Nanobody variants against the Halorhodospira Hpt protein

The target is the Hpt protein from Halorhodospira: MSDRPVIDLEELLDNIGRDEQLADMLLERIQQDLPVRLATLRDALDRGDPEAAHQVSHPIKGALASVRAVEARECARNLDDAARTGDLATARACLPGLEQAAERLEAAIKARRARTS

The starting nanobody, numbered sequentially along its chain, is: QVQLVESGGGMVQPGGSLRLSCAASGFTFSNYIMAWVRRAPGKGPEWVSTIFPRSGSTYYADSVKGRFTISRDNAKNTLYLQMNSLKPEDTALYYCAREGPSPGFNFFPKFPYWGQGTQVTVSS

Structure prediction before any mutation:
């Protein structure tokens, strides 16, 4: 059985000079902004607007890649690819998985913050 | 229009304390990451501290960690910096700063909106 971390923290740290405070600031930024952006994404998909969905999902994908949120990034990539090509059915189908991955990401960030308080 | 007005600076002896305030207007203060930045004579800007709006999480430059405390009062639209155990090296013009809008997430928060600053001078 393969266990993949919610956040590849070692890769994140290596990419930013192992600055732990900077890593925490980036993770805090994701925790603050991601829920709002997911709500905007859901609204765009609900009203059937794939271009609006892509405009939201593309930055989400980039941000999740930047903090090495492995599962969430892949979910966002799949949704973004579907939105970019106008495939609303696939994009809508990807949203629950992305939302669940974002919840796991939030839990991981909170657990890390509690250990470093 | 975003407006940030710093106050509370002054002259103190080494080891003293000051509390800076920043009155914010022209935006929904409670939604934004806020920071303190300082500029010592002849030097470029140095990030001092950041506070996140919802979680209240705080971050500090190594040079001030343990001595300075950032806080905010969202009801009063006011940002604070409590500065204790002040050193001559803390002499600077201190600015309140707000994060800027971004087309996506910033890898680093950018702070394009600054006030005019309040002078802090630490000398014997």
């Amino acid at each position: 059985m393969s266990d993949r971390p919610v956040i590849d923290l070692e890769e994140l740290l290596d990419n930013i000079g192992r600055d732990e405070q900077l890593a925490d600031m980036l993770l805090e930024r994701i925790q603050q902004d991601l829920p709002v952006r997911l709500a905007t994404l859901r609204d765009a998909l609900d009203r059937g607007d794939p271009e609006a969905a892509h405009q939201v999902s593309h930055p989400i994908k980039g941000a999740l890649a930047s903090v090495r949120a492995v599962e969430a990034r892949e979910c966002a990539r799949n949704l973004d690819d579907a939105a970019r090509t106008g495939d609303l059915a696939t994009a809508r189908a990807c949203l629950p998985g992305l939302e669940q991955a974002a919840e796991r990401l939030e839990a991981a960030i909170k657990a890390r913050r509690a250990r470093t308080s | 229009q975003v407006q940030l007005v710093e106050s509370g600076g002054g002259m103190v002896q080494p080891g003293g304390s000051l509390r800076l305030s920043c009155a914010a207007s022209g935006f929904t203060f409670s939604n934004y990451i806020m920071a303190w930045v300082r500029r010592a004579p002849g030097k470029g800007p140095e990030w001092v501290s950041t506070i996140f709006p919802r979680s209240g999480s705080t971050y500090y430059a190594d040079s001030v960690k343990g001595r300075f405390t950032i806080s905010r009062d969202n009801a009063k639209n006011t940002l604070y910096l409590q500065m204790n155990s002040l050193k001559p090296e803390d002499t600077a013009l201190y600015y309140c700063a707000r994060e800027g809008p971004s087309p996506g997430f910033n890898f680093f928060p950018k702070f394009p909106y600054w006030g005019q600053g309040t002078q802090v001078t630490v000398s014997s």

All structures and binding effects described here are predicted by computation, and none has been measured.

1. What happens when the binder takes I33Q in CDR1 and F107Y in CDR3? Result: the predicted effect is negative. Both changes add polarity, but neither this candidate nor the starting design can be placed reliably on the target, so contacts offer no explanation.

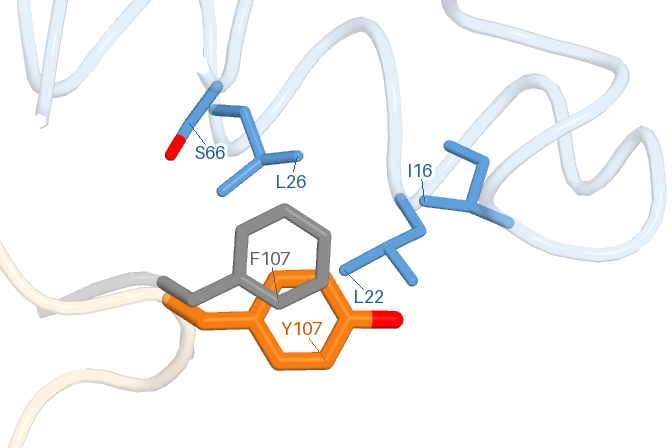
F107Y near target I16, L22, L26 and S66, with the old side chain gray, the new one orange and target residues blue. The close-ups each come from a single predicted structure, whose polar contacts are dashed; the text follows the consensus of the predictions, so the two can differ.

2. How does the starting design respond to Y59Q in CDR2 with F105L in CDR3? Result: the pair is expected to hurt. Two aromatic rings are removed, but the binding position remains uncertain and their roles cannot be separated.

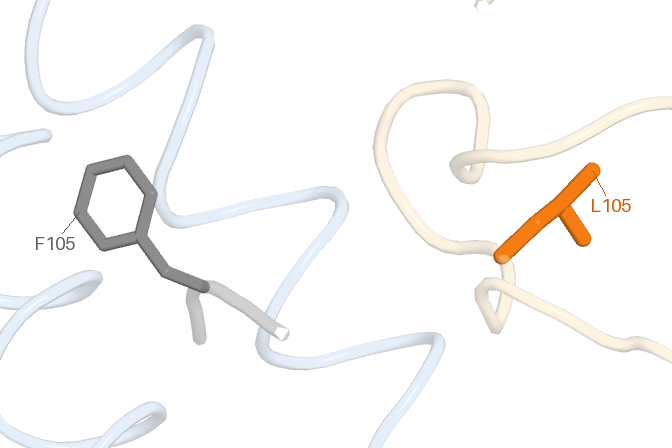
F105L, with the old binder laid onto the new pose and no target residue close enough to draw.

3. What about F105D with F108V, both in CDR3? Result: the predicted effect is negative. A carboxylate and a small branched group replace two large hydrophobic rings, again without a dependable model of the contacts.

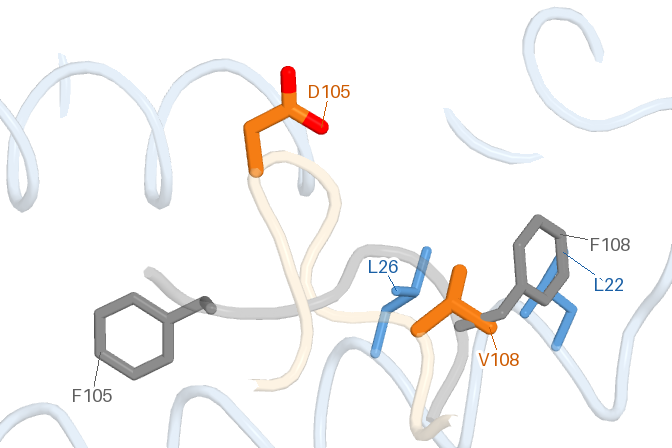
F105D and F108V near target L22 and L26, with the old binder laid onto the new pose.

4. What if CDR3 takes S102N and F107L? Result: the predicted effect is strongly positive, and this candidate becomes the baseline. A well-defined pose appears, with a backbone hydrogen bond linking binder N102 to target R37, and binder L107 nestled against target L26, R29, I30 and A63. Leucine may fit this largely aliphatic helical surface better than a rigid ring, though neither change can be credited alone.

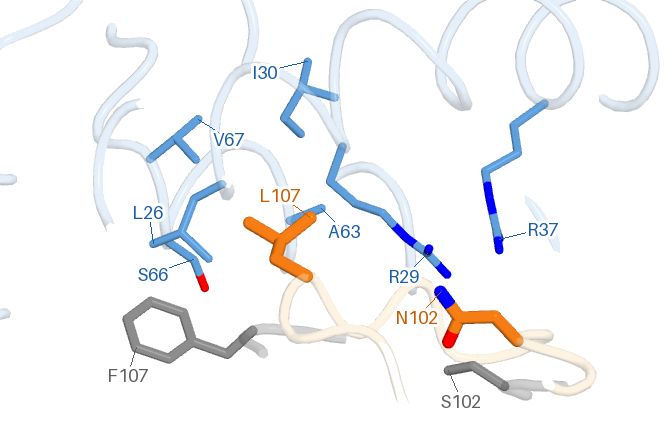
F107L and S102N among target L26, R29, I30, R37 and A63.

5. Does one extra methylene matter, as in N102Q? Result: it is expected to hurt greatly. Glutamine keeps the backbone hydrogen bond with target R37 and also touches target R29, while binder Y59 loses its hydrogen bond to the backbone of target D24. These modest differences do not explain so large a drop.

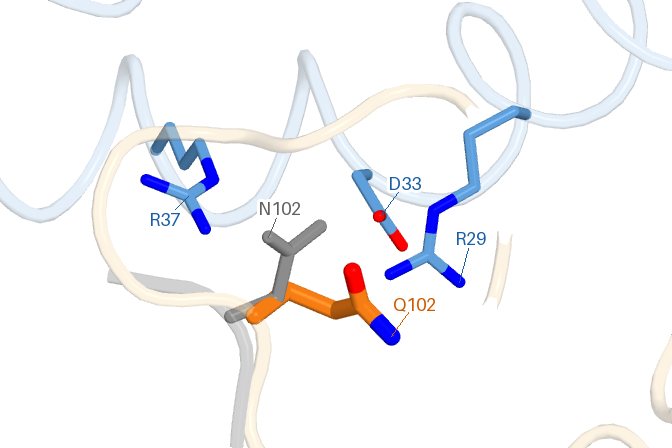
N102Q beside target R29, D33 and R37.

6. How do F105E and N106Q fare together? Result: the predicted effect is strongly negative. In the baseline, binder F105 sits in a pocket of target I30, D33, L34, R37, P59, I60 and A63, and binder N106 has a backbone hydrogen bond with target R29. The candidate has no reliable pose. Putting a charge in that largely nonpolar pocket is a plausible cause, but N106Q may contribute.

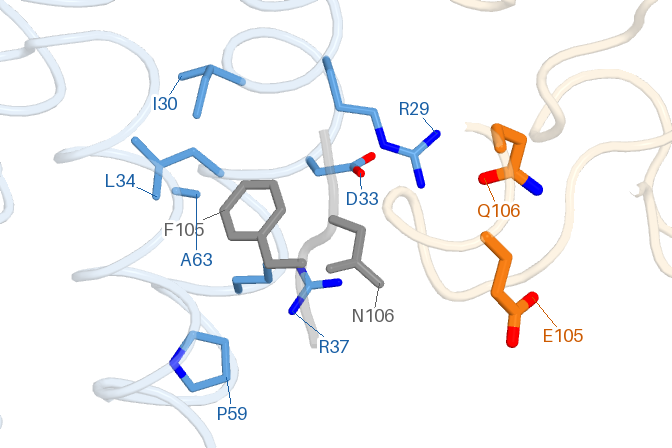
F105E and N106Q laid onto the earlier pose, near target R29, I30, D33, L34 and R37.

7. What does a larger ring do there, with F105W? Result: it is expected to hurt. Tryptophan touches the same pocket residues and adds a hydrogen bond to target D33. However, binder L107 loses target L26, and binder Y59 loses its bond to target D24, suggesting that the bulk disturbs the fit elsewhere.

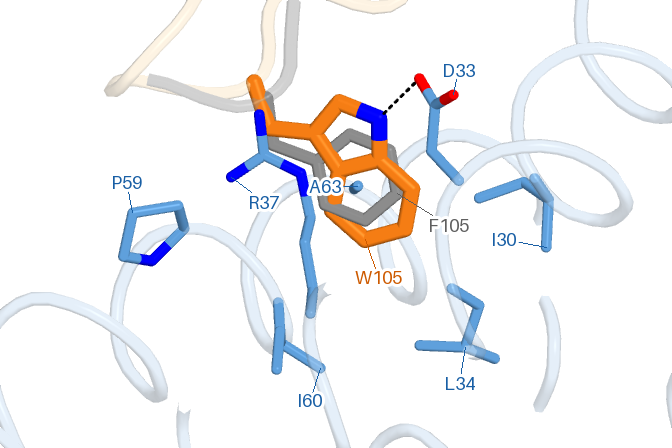
F105W among target I30, D33, L34, R37, P59, I60 and A63.

8. What follows from R54W in CDR2? Result: the predicted effect is negative. Arginine's hydrogen bond to the backbone of target Q31 gives way to packing against target Q32, and binder Y59 switches its hydrogen bond from target D24 to E28. A flexible polar side chain may suit these glutamines better.

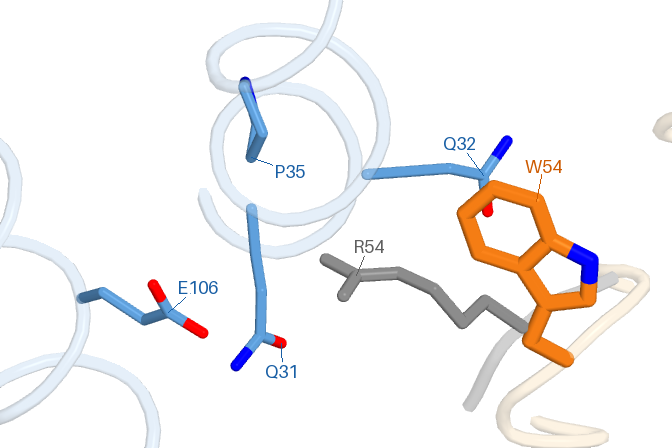
R54W near target Q31, Q32, P35 and E106.

9. And I33H in CDR1? Result: the predicted effect is about neutral. Histidine keeps isoleucine's contact with target R29 but loses target Q32, which now hydrogen-bonds with binder P53, R54 and S55. Binder P53 stops packing against that glutamine, and binder Y59 loses its bond to target D24. Gains and losses may cancel, and the baseline keeps I33.

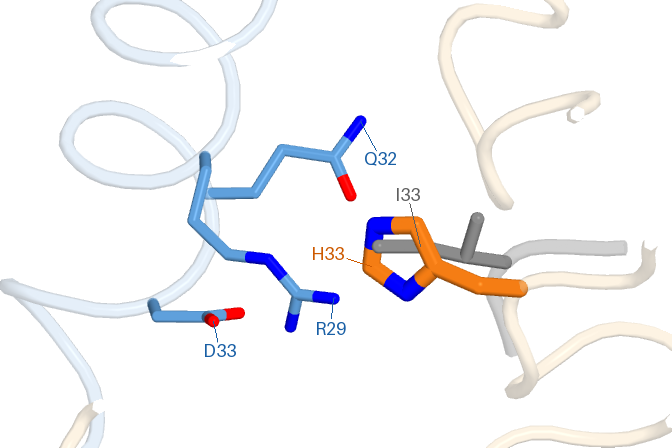
I33H beside target R29, Q32 and D33.

10. What does reversing a CDR3 charge with E99R do? Result: it is expected to hurt severely. The glutamate's salt bridge with target R29 disappears, and the binder adopts a different pose in which its R99 only grazes target D81, A82 and T85. Repulsion between the two arginines probably disfavors the original arrangement.

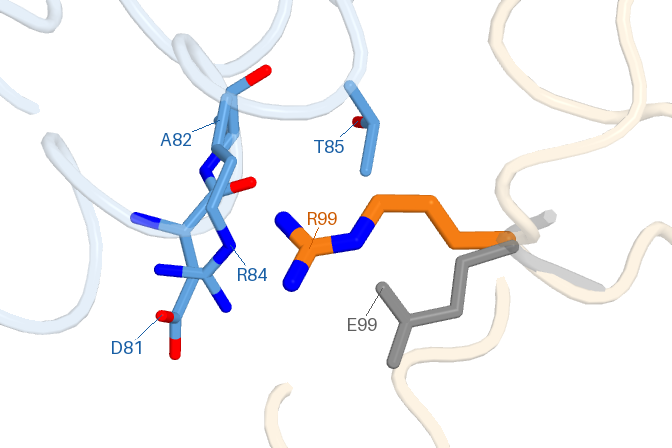
E99R near target D81, A82, R84 and T85, with the old binder laid onto the new pose.

11. How does F52D in CDR2 combine with L107Y? Result: the predicted effect is sharply negative. In the baseline, binder F52 lies against target M25, E28 and R29, but the candidate cannot be placed with confidence. Aspartate could be repelled by target E28, and tyrosine could crowd the leucine's site. Either might be responsible.

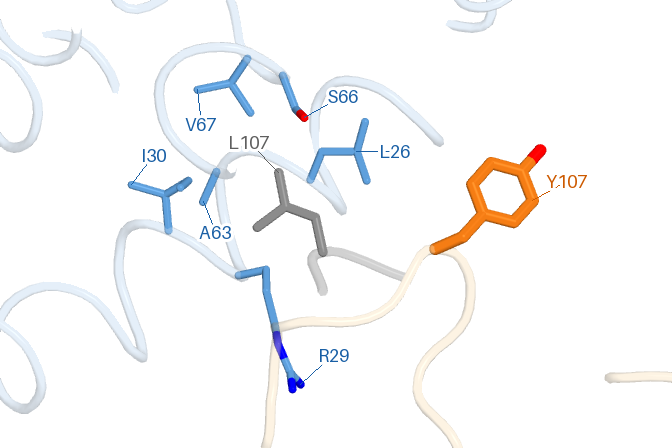
L107Y laid onto the earlier pose, near target L26, R29, I30 and A63.

12. What comes of P53E in CDR2? Result: this change is expected to hurt. Proline rests against target Q32, whereas glutamate hydrogen-bonds to it. That bond may not repay the loss of proline's rigidity or the cost of drawing a charge out of water.

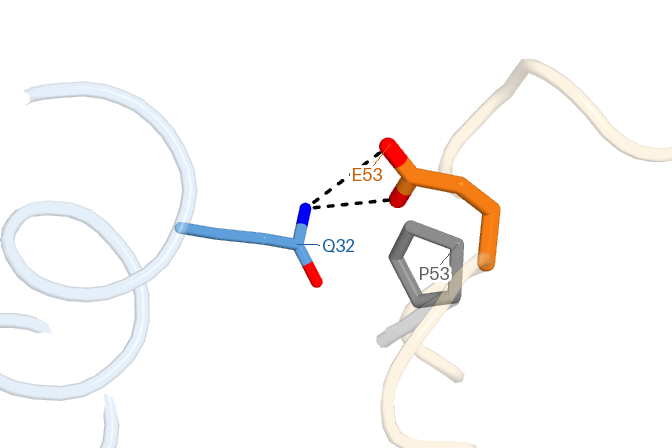
P53E beside target Q32.

13. Where does Y59N leave the design? Result: the predicted effect is strongly negative. Tyrosine spans target Q21, D24 and M25 and hydrogen-bonds to the backbone of that aspartate. Asparagine only brushes target Q21 and M25, so it seems too short to cover this stretch of helix.

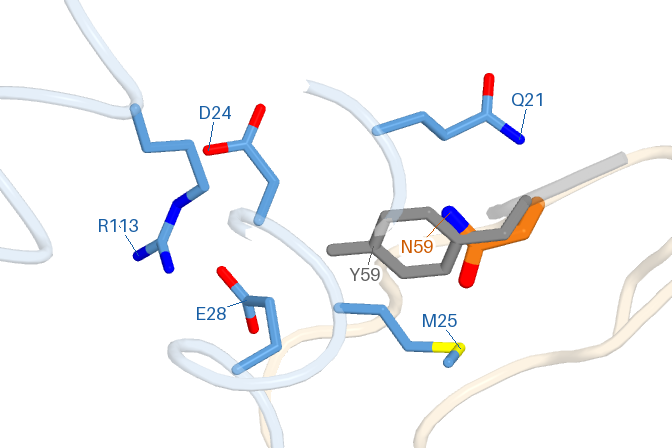
Y59N near target Q21, D24, M25 and E28.

14. What if a CDR3 ring becomes a charged chain, with F108K? Result: it is expected to help, and this candidate becomes the baseline. Phenylalanine touches target L22 and L26, while lysine keeps only L22. Binder P109 gains contact with target M25, and binder Y59 loses its bond to target D24, which therefore appears dispensable. Lysine may pack with its carbon chain while leaving its charge in water.

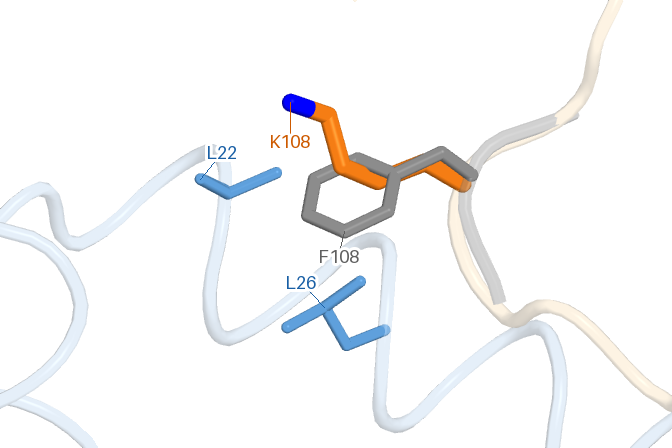
F108K beside target L22 and L26.

15. How does this baseline take an added hydroxyl, F105Y? Result: the predicted effect is large and negative. Phenylalanine's pocket contacts give way to an uncertain pose. The hydroxyl may find neither room nor a hydrogen-bond partner there.

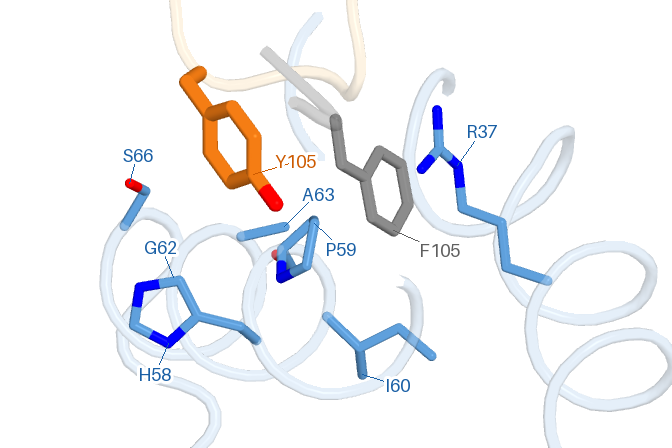
F105Y laid onto the earlier pose, near target R37, P59, I60 and A63.

16. What about N102W? Result: it is expected to hurt badly. The pose shifts, and tryptophan lies against target I30, D33, L34, R37, I60 and A63. Binder positions 102 and 103 lose their backbone hydrogen bonds with target R37, binder F105 loses target I30, and binder F52 loses target Q32, although binder Y59 gains a bond to target E28. The new ring appears to compete with F105 for its pocket.

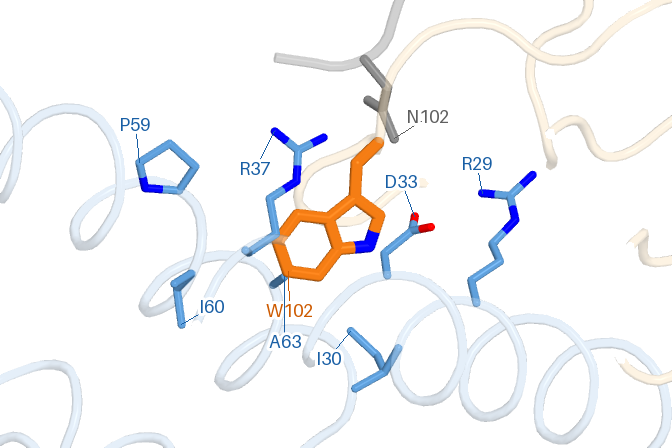
N102W among target I30, D33, R37, I60 and A63.

17. What do P53T and E99V do together? Result: the predicted effect is strongly negative, and no dependable pose remains. The binder gives up both the proline touching target Q32 and the glutamate paired with target R29. Losing the salt bridge is a likely cause, consistent with candidate 10, but P53T may share the blame.

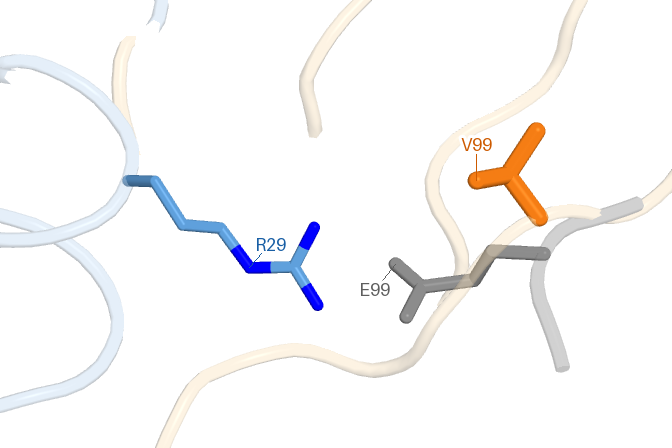
E99V laid onto the earlier pose, beside target R29.

18. How does CDR3 respond to F105I with P109T? Result: the pair is expected to hurt greatly. In a shifted pose, isoleucine sits outside the pocket against target I16 and L26, and threonine has no lasting contact to replace proline's with target M25. Both backbone bonds with target R37 vanish. New contacts, including a salt bridge from binder K108 to target D19, apparently fail to compensate.

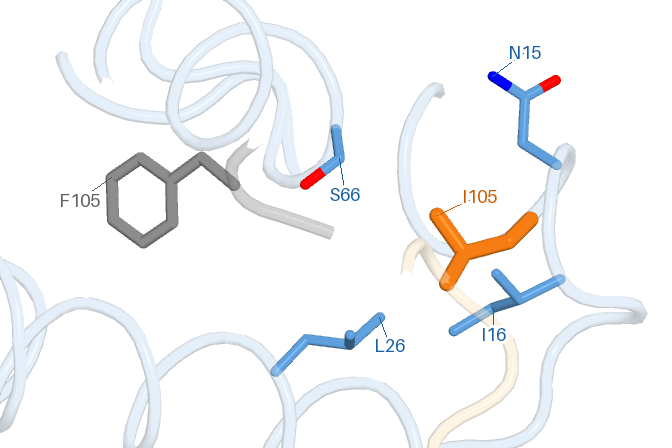
F105I near target N15, I16, L26 and S66, with the old binder laid onto the new pose.

The best design is candidate 14, which carries S102N, F107L and F108K and is predicted to be far better than the start: QVQLVESGGGMVQPGGSLRLSCAASGFTFSNYIMAWVRRAPGKGPEWVSTIFPRSGSTYYADSVKGRFTISRDNAKNTLYLQMNSLKPEDTALYYCAREGPNPGFNLKPKFPYWGQGTQVTVSS

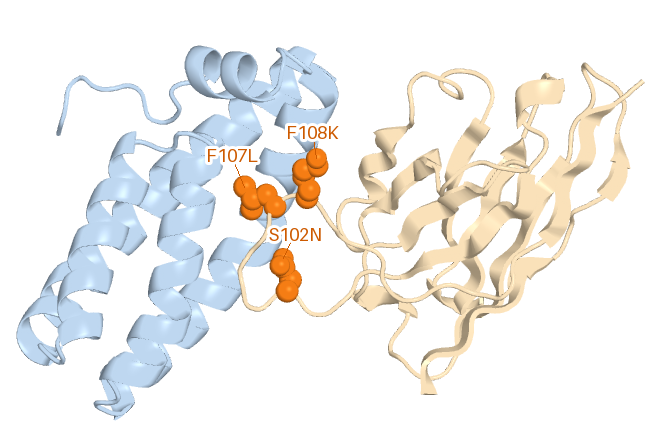
The final complex, with the target pale blue, the binder pale orange and the side chains changed by S102N, F107L and F108K as orange spheres.

What, then, does this target want from a binder? In CDR3, the predictions favor phenylalanine at 105 for the pocket around target I30, L34 and I60, and a compact aliphatic leucine at 107, though its gain is seen only alongside S102N. Polar contacts flank this core: binder E99 pairs with target R29, and binder N102 and P103 make backbone hydrogen bonds with target R37. At binder position 108, lysine is preferred to phenylalanine.

In CDR2, the predictions favor keeping aromatic F52 and Y59 along the target helix bearing M25, with binder P53 and R54 retained and binder S55 and S57 hydrogen-bonding to target E28. They disfavor a larger or more polar side chain at binder position 105, glutamine or tryptophan at 102, a positive charge at 99 and a short side chain at 59. An added hydrogen bond alone does not ensure better predicted binding.